How do you grip a surface where acids, arginines and aromatic rings sit side by side? A charge that suits one neighbour can repel the next, and a greasy side chain can strand a polar group without a partner. That is the problem facing a 64-residue minibinder at this site on Haemophilus influenzae 2-amino-4-hydroxy-6-hydroxymethyldihydropteridine pyrophosphokinase. Every structure and binding outcome here is a computed prediction, with no measurement behind it.

The target: MITAYIALGSNLNTPVEQLHAALKAISQLSNTHLVTTSSFYKSKPLGPQDQPDYVNAVAKIETELSPLKLLDELQRIENEQGRVRLRRWGERTLDLDILLYGNEIIQNERLTIPHYDMHNREFVIVPLFEIASDLVLPNSQIITELVKQFADHKMIKLNP

The starting binder: RIVEIFMRDDKLFVEDENGNEYEVGNVEHYKAFRKEIKGDPELVEDLYQGMRELQRIRYEAALQ

Predicted complex (target, then binder):
């Protein structure tokens, strides 16, 4: 079993329900166990302001799936939940991203681990810190240091 | 200065104010352009979503 972290995000078709459905689907993957999930965080869209708010979370899993097999399963889940693209770079039913896979550093055409933009995204780093406050990334970055960049974030933690 | 991010023929491009087009073909290209546009949140999000779409296109092509 390898510990991996998955980022979840949605701003379409009842985002909270989309995240719950995705977490259930992840928990049902073969050779995979859902260990914990962060709170859900609501934030305003970065692009066109007429989009719905985003809801994001991070999930911790234990898996025997290889990195590419895990990616295959996550992309299948996205497609099955009716991946919708109402406009270029706008509303998304569900986005699932692999943030970390054990202590591995992976870079190829299909997958980059640690995730290539995670350190820039408060809606990834803040939920990740919530569930993995002592995490040290393979590139020696420390989650407690990364989260300091987002101390003044405006996201709203949704109650369970 | 980058003014637009777009897809053409399943490839991701950025366009500068002079009309020059540059392909974003990998994560290293992504990191370079992201640094250049960091002061424009809309362009940053456009670039990020474009990169996600590019990687999905490559995944789907590998399935064929």
């Amino acid at each position: 079993m390898i510990t991996a972290y998955i980022a979840l995000g949605s701003n379409l078709n009842t985002p909270v329900e989309q995240l719950h459905a995705a977490l259930k689907a992840i928990s049902q993957l073969s050779n995979t166990h859902l260990v914990t999930t962060s709170s859900f965080y609501k934030s305003k869209p970065l692009g066109p302001q007429d989009q719905p708010d985003y809801v994001n979370a991070v999930a911790k899993i234990e898996t025997e799936l290889s990195p590419l097999k895990l990616l295959d399963e996550l992309q299948r889940i996205e497609n099955e939940q009716g991946r919708v693209r109402l406009r270029r770079w706008g509303e998304r039913t569900l986005d699932l991203d692999i943030l970390l896979y054990g202590n591995e550093i992976i870079q190829n055409e299909r997958l980059t681990i640690p995730h290539y933009d995670m350190h820039n995204r408060e809606f990834v780093i803040v939920p990740l810190f919530e569930i993995a406050s002592d995490l040290v990334l393979p590139n020696s970055q420390i989650i407690t240091e990364l989260v300091k960049q987002f101390a003044d974030h405006k996201m709203i933690k949704l109650n369970p | 200065r980058i003014v637009e991010i777009f897809m053409r023929d399943d490839k991701l491009f950025v366009e500068d104010e002079n009309g020059n087009e540059y392909e974003v073909g990998n994560v290293e290209h992504y990191k370079a352009f992201r640094k250049e546009i960091k002061g424009d949140p809309e362009l940053v999000e456009d670039l990020y979503q474009g990169m996600r779409e590019l990687q999905r296109i490559r995944y789907e092509a590998a399935l064929q």

The binder's second helix does most of the touching, presenting Tyr48 to the target's Asp97 and His115, and Arg52 to its Glu78, Asp95 and Asp97. The first helix covers the target's Tyr116 and Asp117, while the first strand meets its Arg88 and Trp89 loop. All swaps are in the binder, and each variant is built on and compared with the template, the best design so far.

## Variant 1: Greasier helices

Tyr30 goes to Trp, Glu42 to Met, Asp46 to Leu and Gln49 to Met. Tyr30 hydrogen-bonds to the target's Asp117, Glu42 touches its Gly47, and the others lean on its Trp89. The variant is predicted to be the weaker binder. It has no reliable placement, so lost hydrogen bonds are only a possible cause.

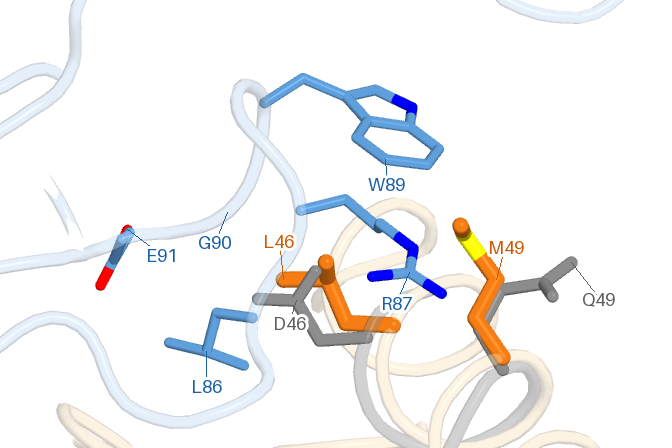
Asp46 to Leu and Gln49 to Met near target Arg87 and Trp89, old binder overlaid on the new pose, with old side chains gray, new ones orange and target residues blue. Throughout, dashed lines are the polar contacts of just the one model drawn; the text goes by what most predictions agree on, which may be fewer bonds.

## Variant 2: An acid and a ring

Gln49 to Glu and Met51 to Phe alter second-helix residues touching the target's Trp89 and Tyr116, respectively. The pair is roughly neutral for predicted affinity, and the template stays. Both contacts survive. Glu49 loses a hydrogen bond to target Arg92 and sits near the like-charged Asp95, a cost perhaps offset by binder Asp46 pairing with target Arg88.

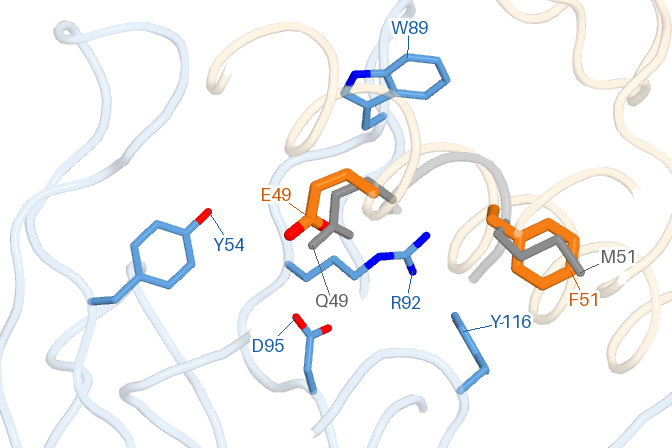
Gln49 to Glu and Met51 to Phe, with target Trp89, Arg92, Asp95 and Tyr116.

## Variant 3: Charging the second helix

The swaps are Gly25 to Ala, Gln49 to Arg, Gln55 to Glu and Ala61 to Arg. Gln49 meets the target's Trp89 and Arg92, Gln55 grazes its Tyr116, and the others have no steady partner. Predicted binding improves, and this becomes the template.

Arg49 still lies against Trp89 and adds a salt bridge to target Asp95. Glu55 hydrogen-bonds to Tyr116, despite sitting near target Asp97. Arginine's long stem and positive tip plausibly suit a ring beside an acid, though no swap is tested alone.

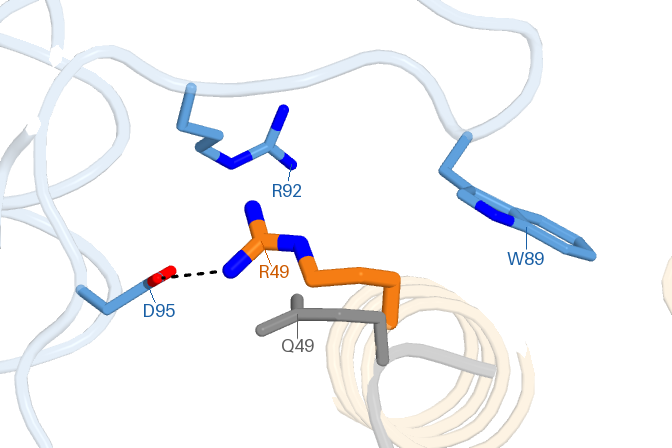
Gln49 to Arg, with target Trp89, Arg92 and Asp95.

## Variant 4: Along the second helix

Glu42 goes to Pro, Glu45 to Gln, Gly50 to Ala and Arg52 to Lys. Glu45 pairs with the target's Arg121 and Arg52 with its acid cluster, while the others make only glancing contact. The prediction classes this set as affinity-reducing. The binder's position is uncertain, but disturbed salt bridges could contribute.

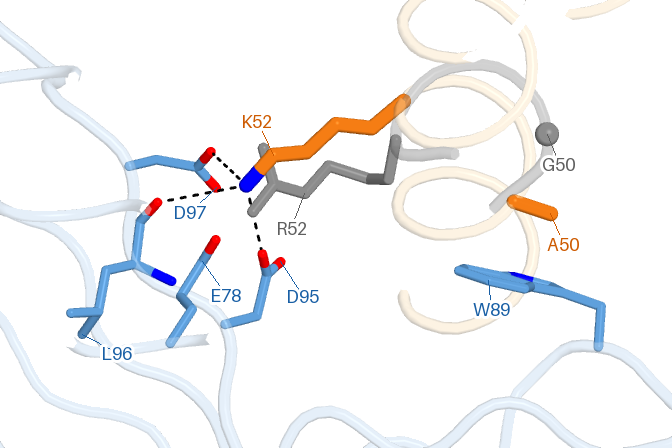
Arg52 to Lys and Gly50 to Ala, with target Glu78, Trp89, Asp95 and Asp97.

## Variant 5: Aromatics on both helices

Here Lys31 goes to Phe, Arg34 to Tyr, Asp46 to Trp and Met51 to Tyr. Arg34 and Asp46 form salt bridges with target Asp117 and Arg88, and the others brush target Tyr116. The variant is modelled as much the weaker binder, with no convincing fit. Rings cannot replace those charge pairs, and their bulk may add to the trouble.

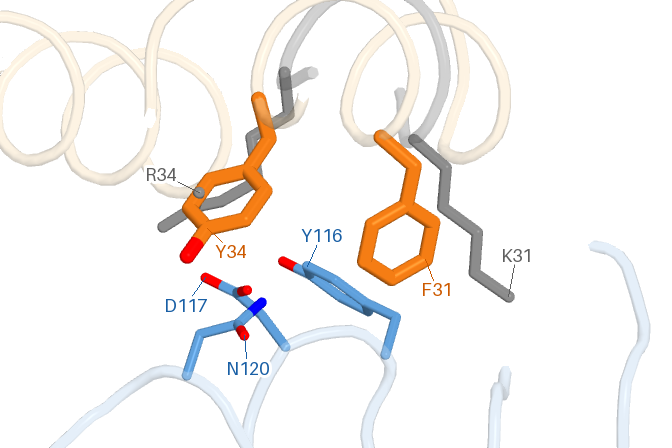
Arg34 to Tyr and Lys31 to Phe, with target Tyr116, Asp117 and Asn120.

## Variant 6: Rings and a lysine

Glu45 goes to Phe, Arg49 to Phe, Gly50 to Lys and Glu55 to Asn. In that order, their target neighbours include Arg121, Asp95, Trp89 and Tyr116. The swaps sharply reduce predicted affinity. No dependable complex emerges, possibly because salt bridges disappear just as a long side chain arrives beside Trp89.

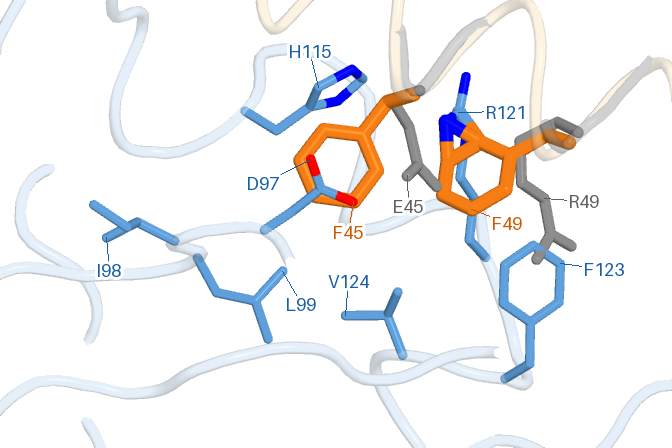
Glu45 to Phe and Arg49 to Phe near target Asp97, His115 and Arg121, old binder overlaid on the new pose.

## Variant 7: Two glycines

Gly39 to Ser changes a loop residue with no steady partner, and Gly50 to Ala changes a helix residue skimming target Trp89. Predicted binding probably suffers. Ala50 now rests on Trp89, but binder Leu12 loses that ring, and binder Ile5 loses its backbone hydrogen bond to target Arg88. Even a methyl group may nudge this target loop away from the strands.

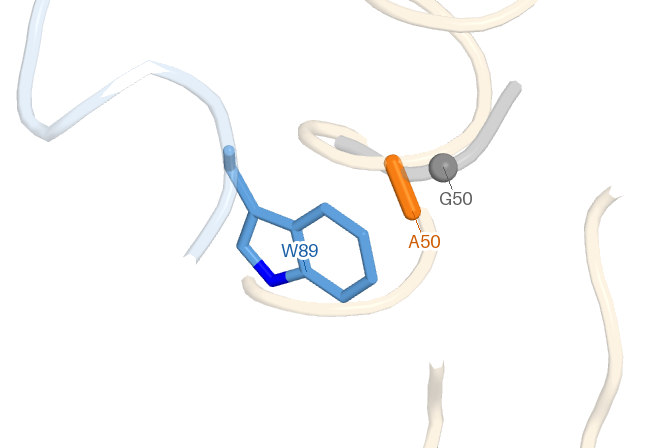
Gly50 to Ala beside target Trp89.

## Variant 8: Across the interface

The swaps are Ile5 to Phe, Arg34 to Gln, Asp46 to Glu and Ala62 to Asp. Ile5 and Asp46 hold the target's Arg88, Arg34 pairs with its Asp117, and Ala62 grazes its Arg110. The computed verdict is strongly affinity-reducing. Without a trustworthy structure, Arg34's missing charge is just one suspect.

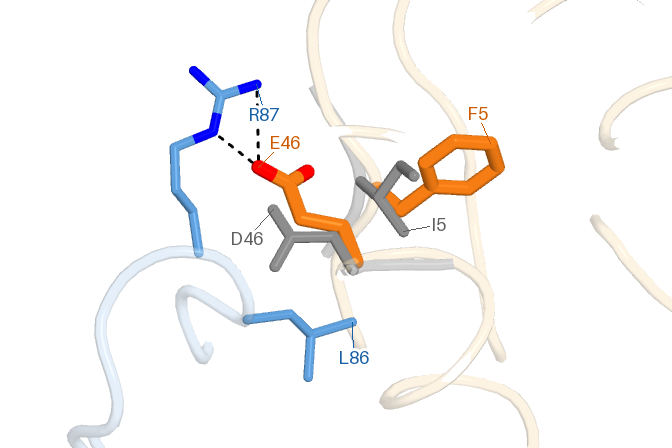
Asp46 to Glu and Ile5 to Phe near target Leu86 and Arg87, old binder overlaid on the new pose.

## Variant 9: Arginines and nonpolar residues

Ile5 goes to Val, Arg49 to Gln, Met51 to Phe and Arg61 to Ala. Ile5 and Arg49 touch target Trp89, Met51 brushes target Tyr116, and Arg61 has no regular partner. This variant is expected to bind more weakly than the template. Its placement is unresolved, though losing Arg49's salt bridge to target Asp95 may matter.

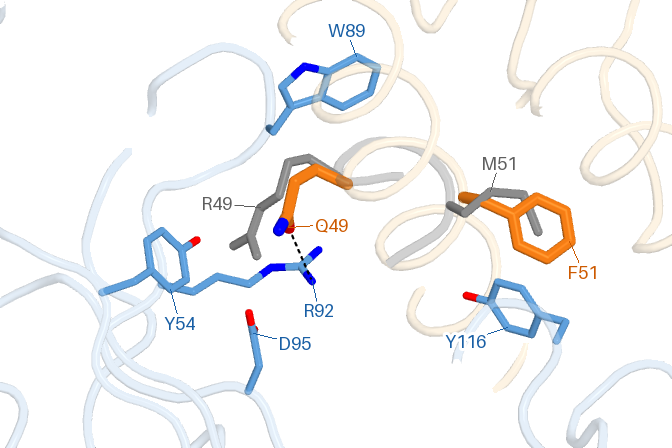
Arg49 to Gln and Met51 to Phe, with target Trp89, Asp95 and Tyr116.

## Variant 10: Strands and helices together

Val3 to Arg and Phe13 to Tyr, both off the interface, join Arg34 to Tyr and Glu42 to Pro. Arg34 pairs with target Asp117, and Glu42 skims target Leu46. The combination greatly reduces computed affinity and leaves the pose in doubt. As in variants 5 and 8, Arg34 is gone, which hints that its charge matters.

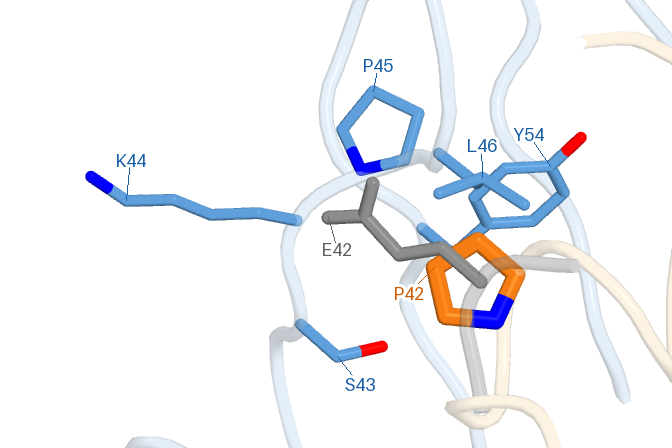
Glu42 to Pro near target Pro45, Leu46 and Tyr54, old binder overlaid on the new pose.

## Variant 11: Shorter side chains

Val44 to Ala accompanies Arg52 to Lys. Val44 makes no lasting contact, whereas Arg52 bridges the target's Glu78, Asp95 and Asp97. Modelled binding likely suffers. Lys52 still touches Asp95 but no longer forms a salt bridge with it, and binder Ile5 and Leu12 let go of target Trp89. Lysine's single amine may span the acids less well than arginine's broad tip.

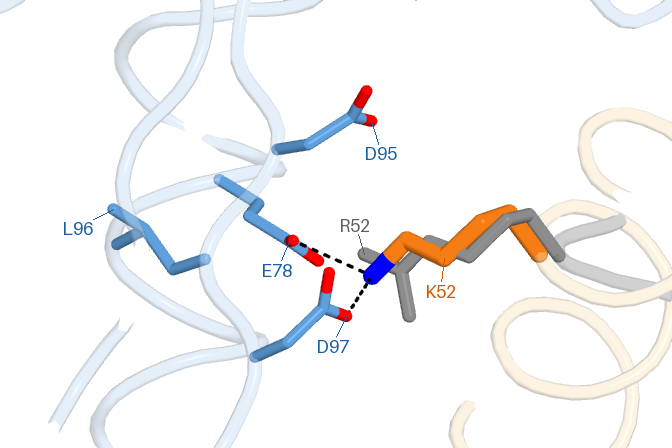
Arg52 to Lys, with target Glu78, Asp95 and Asp97.

## Variant 12: Where the second helix begins

Lys38 goes to Ala and Glu42 to Leu. Lys38 sits in a loop without a steady partner, and Glu42 only just reaches the target's Leu46 and Gly47. The prediction is strongly affinity-enhancing, making this the new template.

Leu42 settles against target Leu46. A nonpolar partner probably suits that leucine better than a carboxylate, which is costly to pull from water, although Ala38 may share the credit.

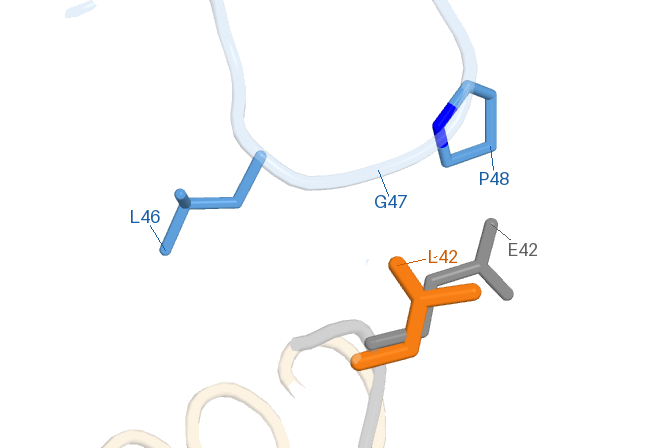
Glu42 to Leu, with target Leu46, Gly47 and Pro48.

## Variant 13: Revisiting four positions

Ala38 goes to Glu, Leu42 to Glu, Arg49 to Gln and Met51 to Phe. Ala38 lies off the interface, and the others meet target Leu46, Asp95 and Tyr116, respectively. The variant is predicted to be by far the weaker binder. No clear arrangement emerges, but giving up both the leucine contact and Arg49's salt bridge is a plausible cause.

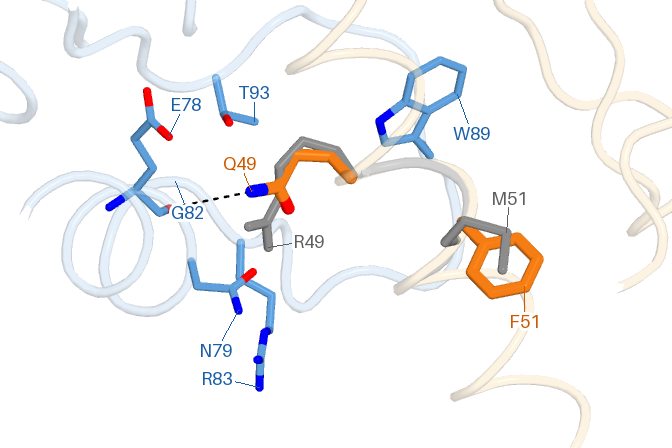
Arg49 to Gln and Met51 to Phe near target Glu78, Arg83 and Trp89, old binder overlaid on the new pose.

## Variant 14: Two charge reversals

Asp10 to Arg falls in a loop and Glu15 to Arg in the second strand, and neither acid steadily touches the target. The swaps enhance predicted affinity and are carried forward. Neither arginine finds a lasting partner, although binder Glu28 gains a hydrogen bond to target Gln107. The contacts do not really explain the gain, which might reflect longer-range electrostatics.

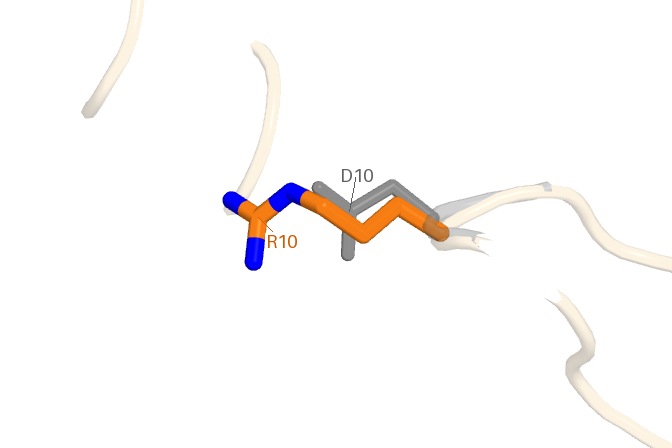
Asp10 to Arg, with no target residue close enough to draw.

## Variant 15: Moving an arginine

Val3 goes to Thr, Arg49 to Gln, Met51 to Phe and Glu55 to Arg. Val3 is off the interface, Arg49 pairs with target Asp95, and the others contact target Tyr116. Predicted binding suffers.

Gln49 hydrogen-bonds to target Arg92 and Asp95, and Phe51 keeps Tyr116. Arg55 leaves that ring for target Thr112 and the backbone of Asn108 and Glu109, while binder Val27 also loses Tyr116. The new hydrogen bonds apparently fail to repay the losses.

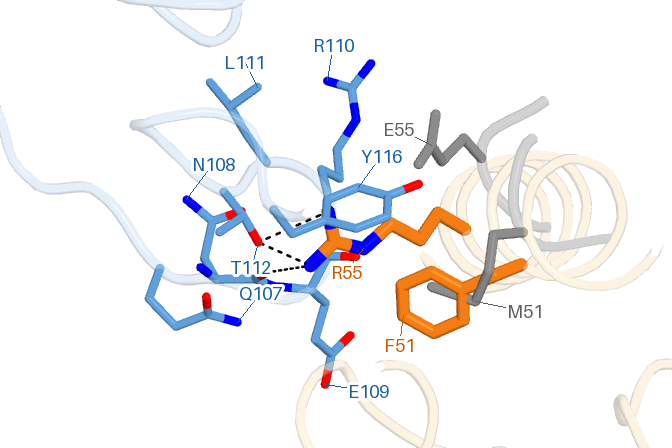
Glu55 to Arg and Met51 to Phe, with target Asn108, Glu109, Thr112 and Tyr116.

## Variant 16: First strand, first helix

Ile5 goes to Asp and Tyr30 to Leu. Ile5 holds the target's Arg88 and Trp89, and Tyr30 its Tyr116 and Asp117. The pair is computed to be severely affinity-reducing, with no credible pose. Aspartate is presumably a poor partner for tryptophan, and leucine lacks the hydroxyl to bond with Asp117.

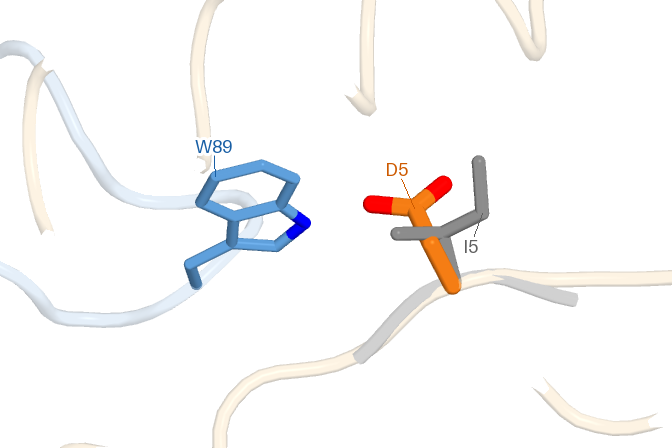
Ile5 to Asp near target Trp89, old binder overlaid on the new pose.

## Variant 17: Hydrocarbon for charge

Glu53 to Leu and Arg58 to Ile replace second-helix residues that form salt bridges with target Arg83 and Glu109. The variant is predicted to be a far weaker binder. Leu53 finds target Trp89, Ile58 scarcely reaches Glu109, and binder Ile5 and Asp46 lose their bonds to target Arg88. Extra nonpolar contact seems a poor trade for these polar links.

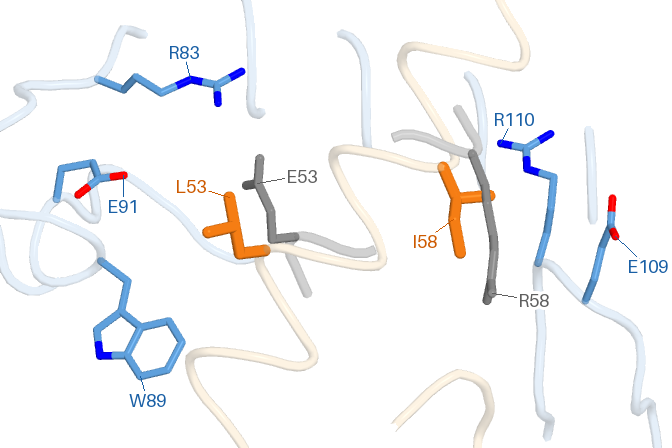
Arg58 to Ile and Glu53 to Leu, with target Arg83, Trp89 and Glu109.

## Variant 18: Neutral side chains mid-helix

Arg52 goes to Met and Glu55 to Asn. Arg52 engages the target's acid cluster, and Glu55 hydrogen-bonds to its Gln75 and Tyr116. The swaps greatly reduce expected affinity, and the binder cannot be placed reliably. Leaving clustered acids without Arg52's countercharge is the likeliest reason, though Asn55 may contribute.

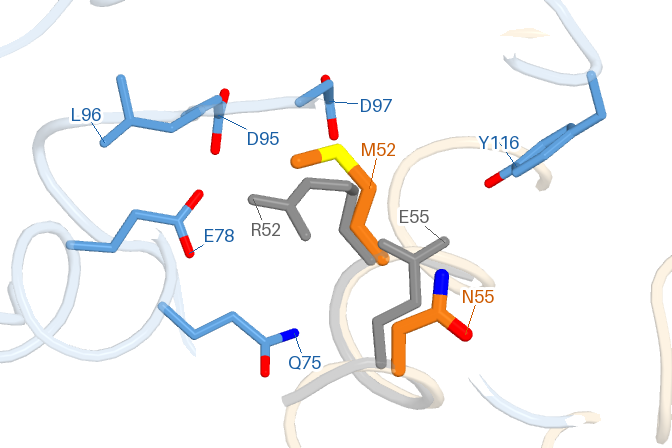
Arg52 to Met and Glu55 to Asn, with target Glu78, Asp95, Asp97 and Tyr116.

## What this target wants

The best design is variant 14, predicted to bind far better than the start. It carries Gly25 to Ala, Gln49 to Arg, Gln55 to Glu and Ala61 to Arg, then Lys38 to Ala and Glu42 to Leu, and finally Asp10 to Arg and Glu15 to Arg.

Its sequence: RIVEIFMRDRKLFVRDENGNEYEVANVEHYKAFRKEIAGDPLLVEDLYRGMRELERIRYERALQ

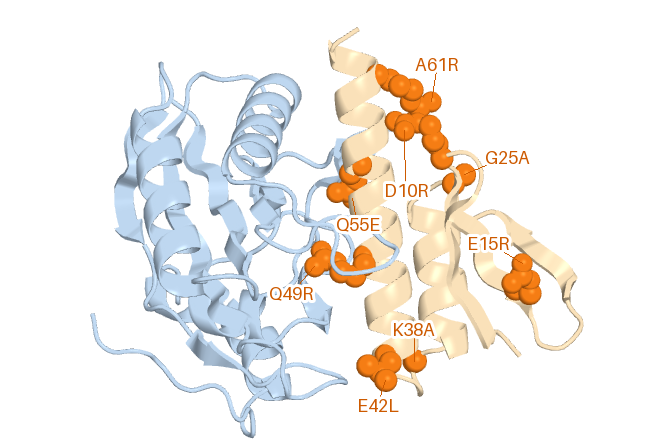
The final complex, target pale blue and binder pale orange, with side chains that differ from the start as orange spheres.

The predictions favor arginines facing the target's acid cluster. Binder Arg52 spans Glu78, Asp95 and Asp97, supported by binder Arg49 and Arg56. Around that centre they favor matched charges, with binder Arg34, Asp46, Glu53 and Arg58 meeting target Asp117, Arg88, Arg83 and Glu109, respectively.

They also favor covering the target's nonpolar side chains: binder Leu42 on Leu46, binder Ile5, Met7 and Leu12 on Trp89, and binder Val27 and Met51 on Tyr116. Binder Tyr30 and Tyr48 supply both rings and hydrogen bonds around Tyr116, though Tyr48 is never varied.

Because the swaps come in groups, lessons about single positions remain inferences. Still, the predictions argue against shortening or neutralizing the binder's Arg52, enlarging its Gly50, loosening its strands from the target's Trp89 loop, or trading established salt bridges for greasy bulk.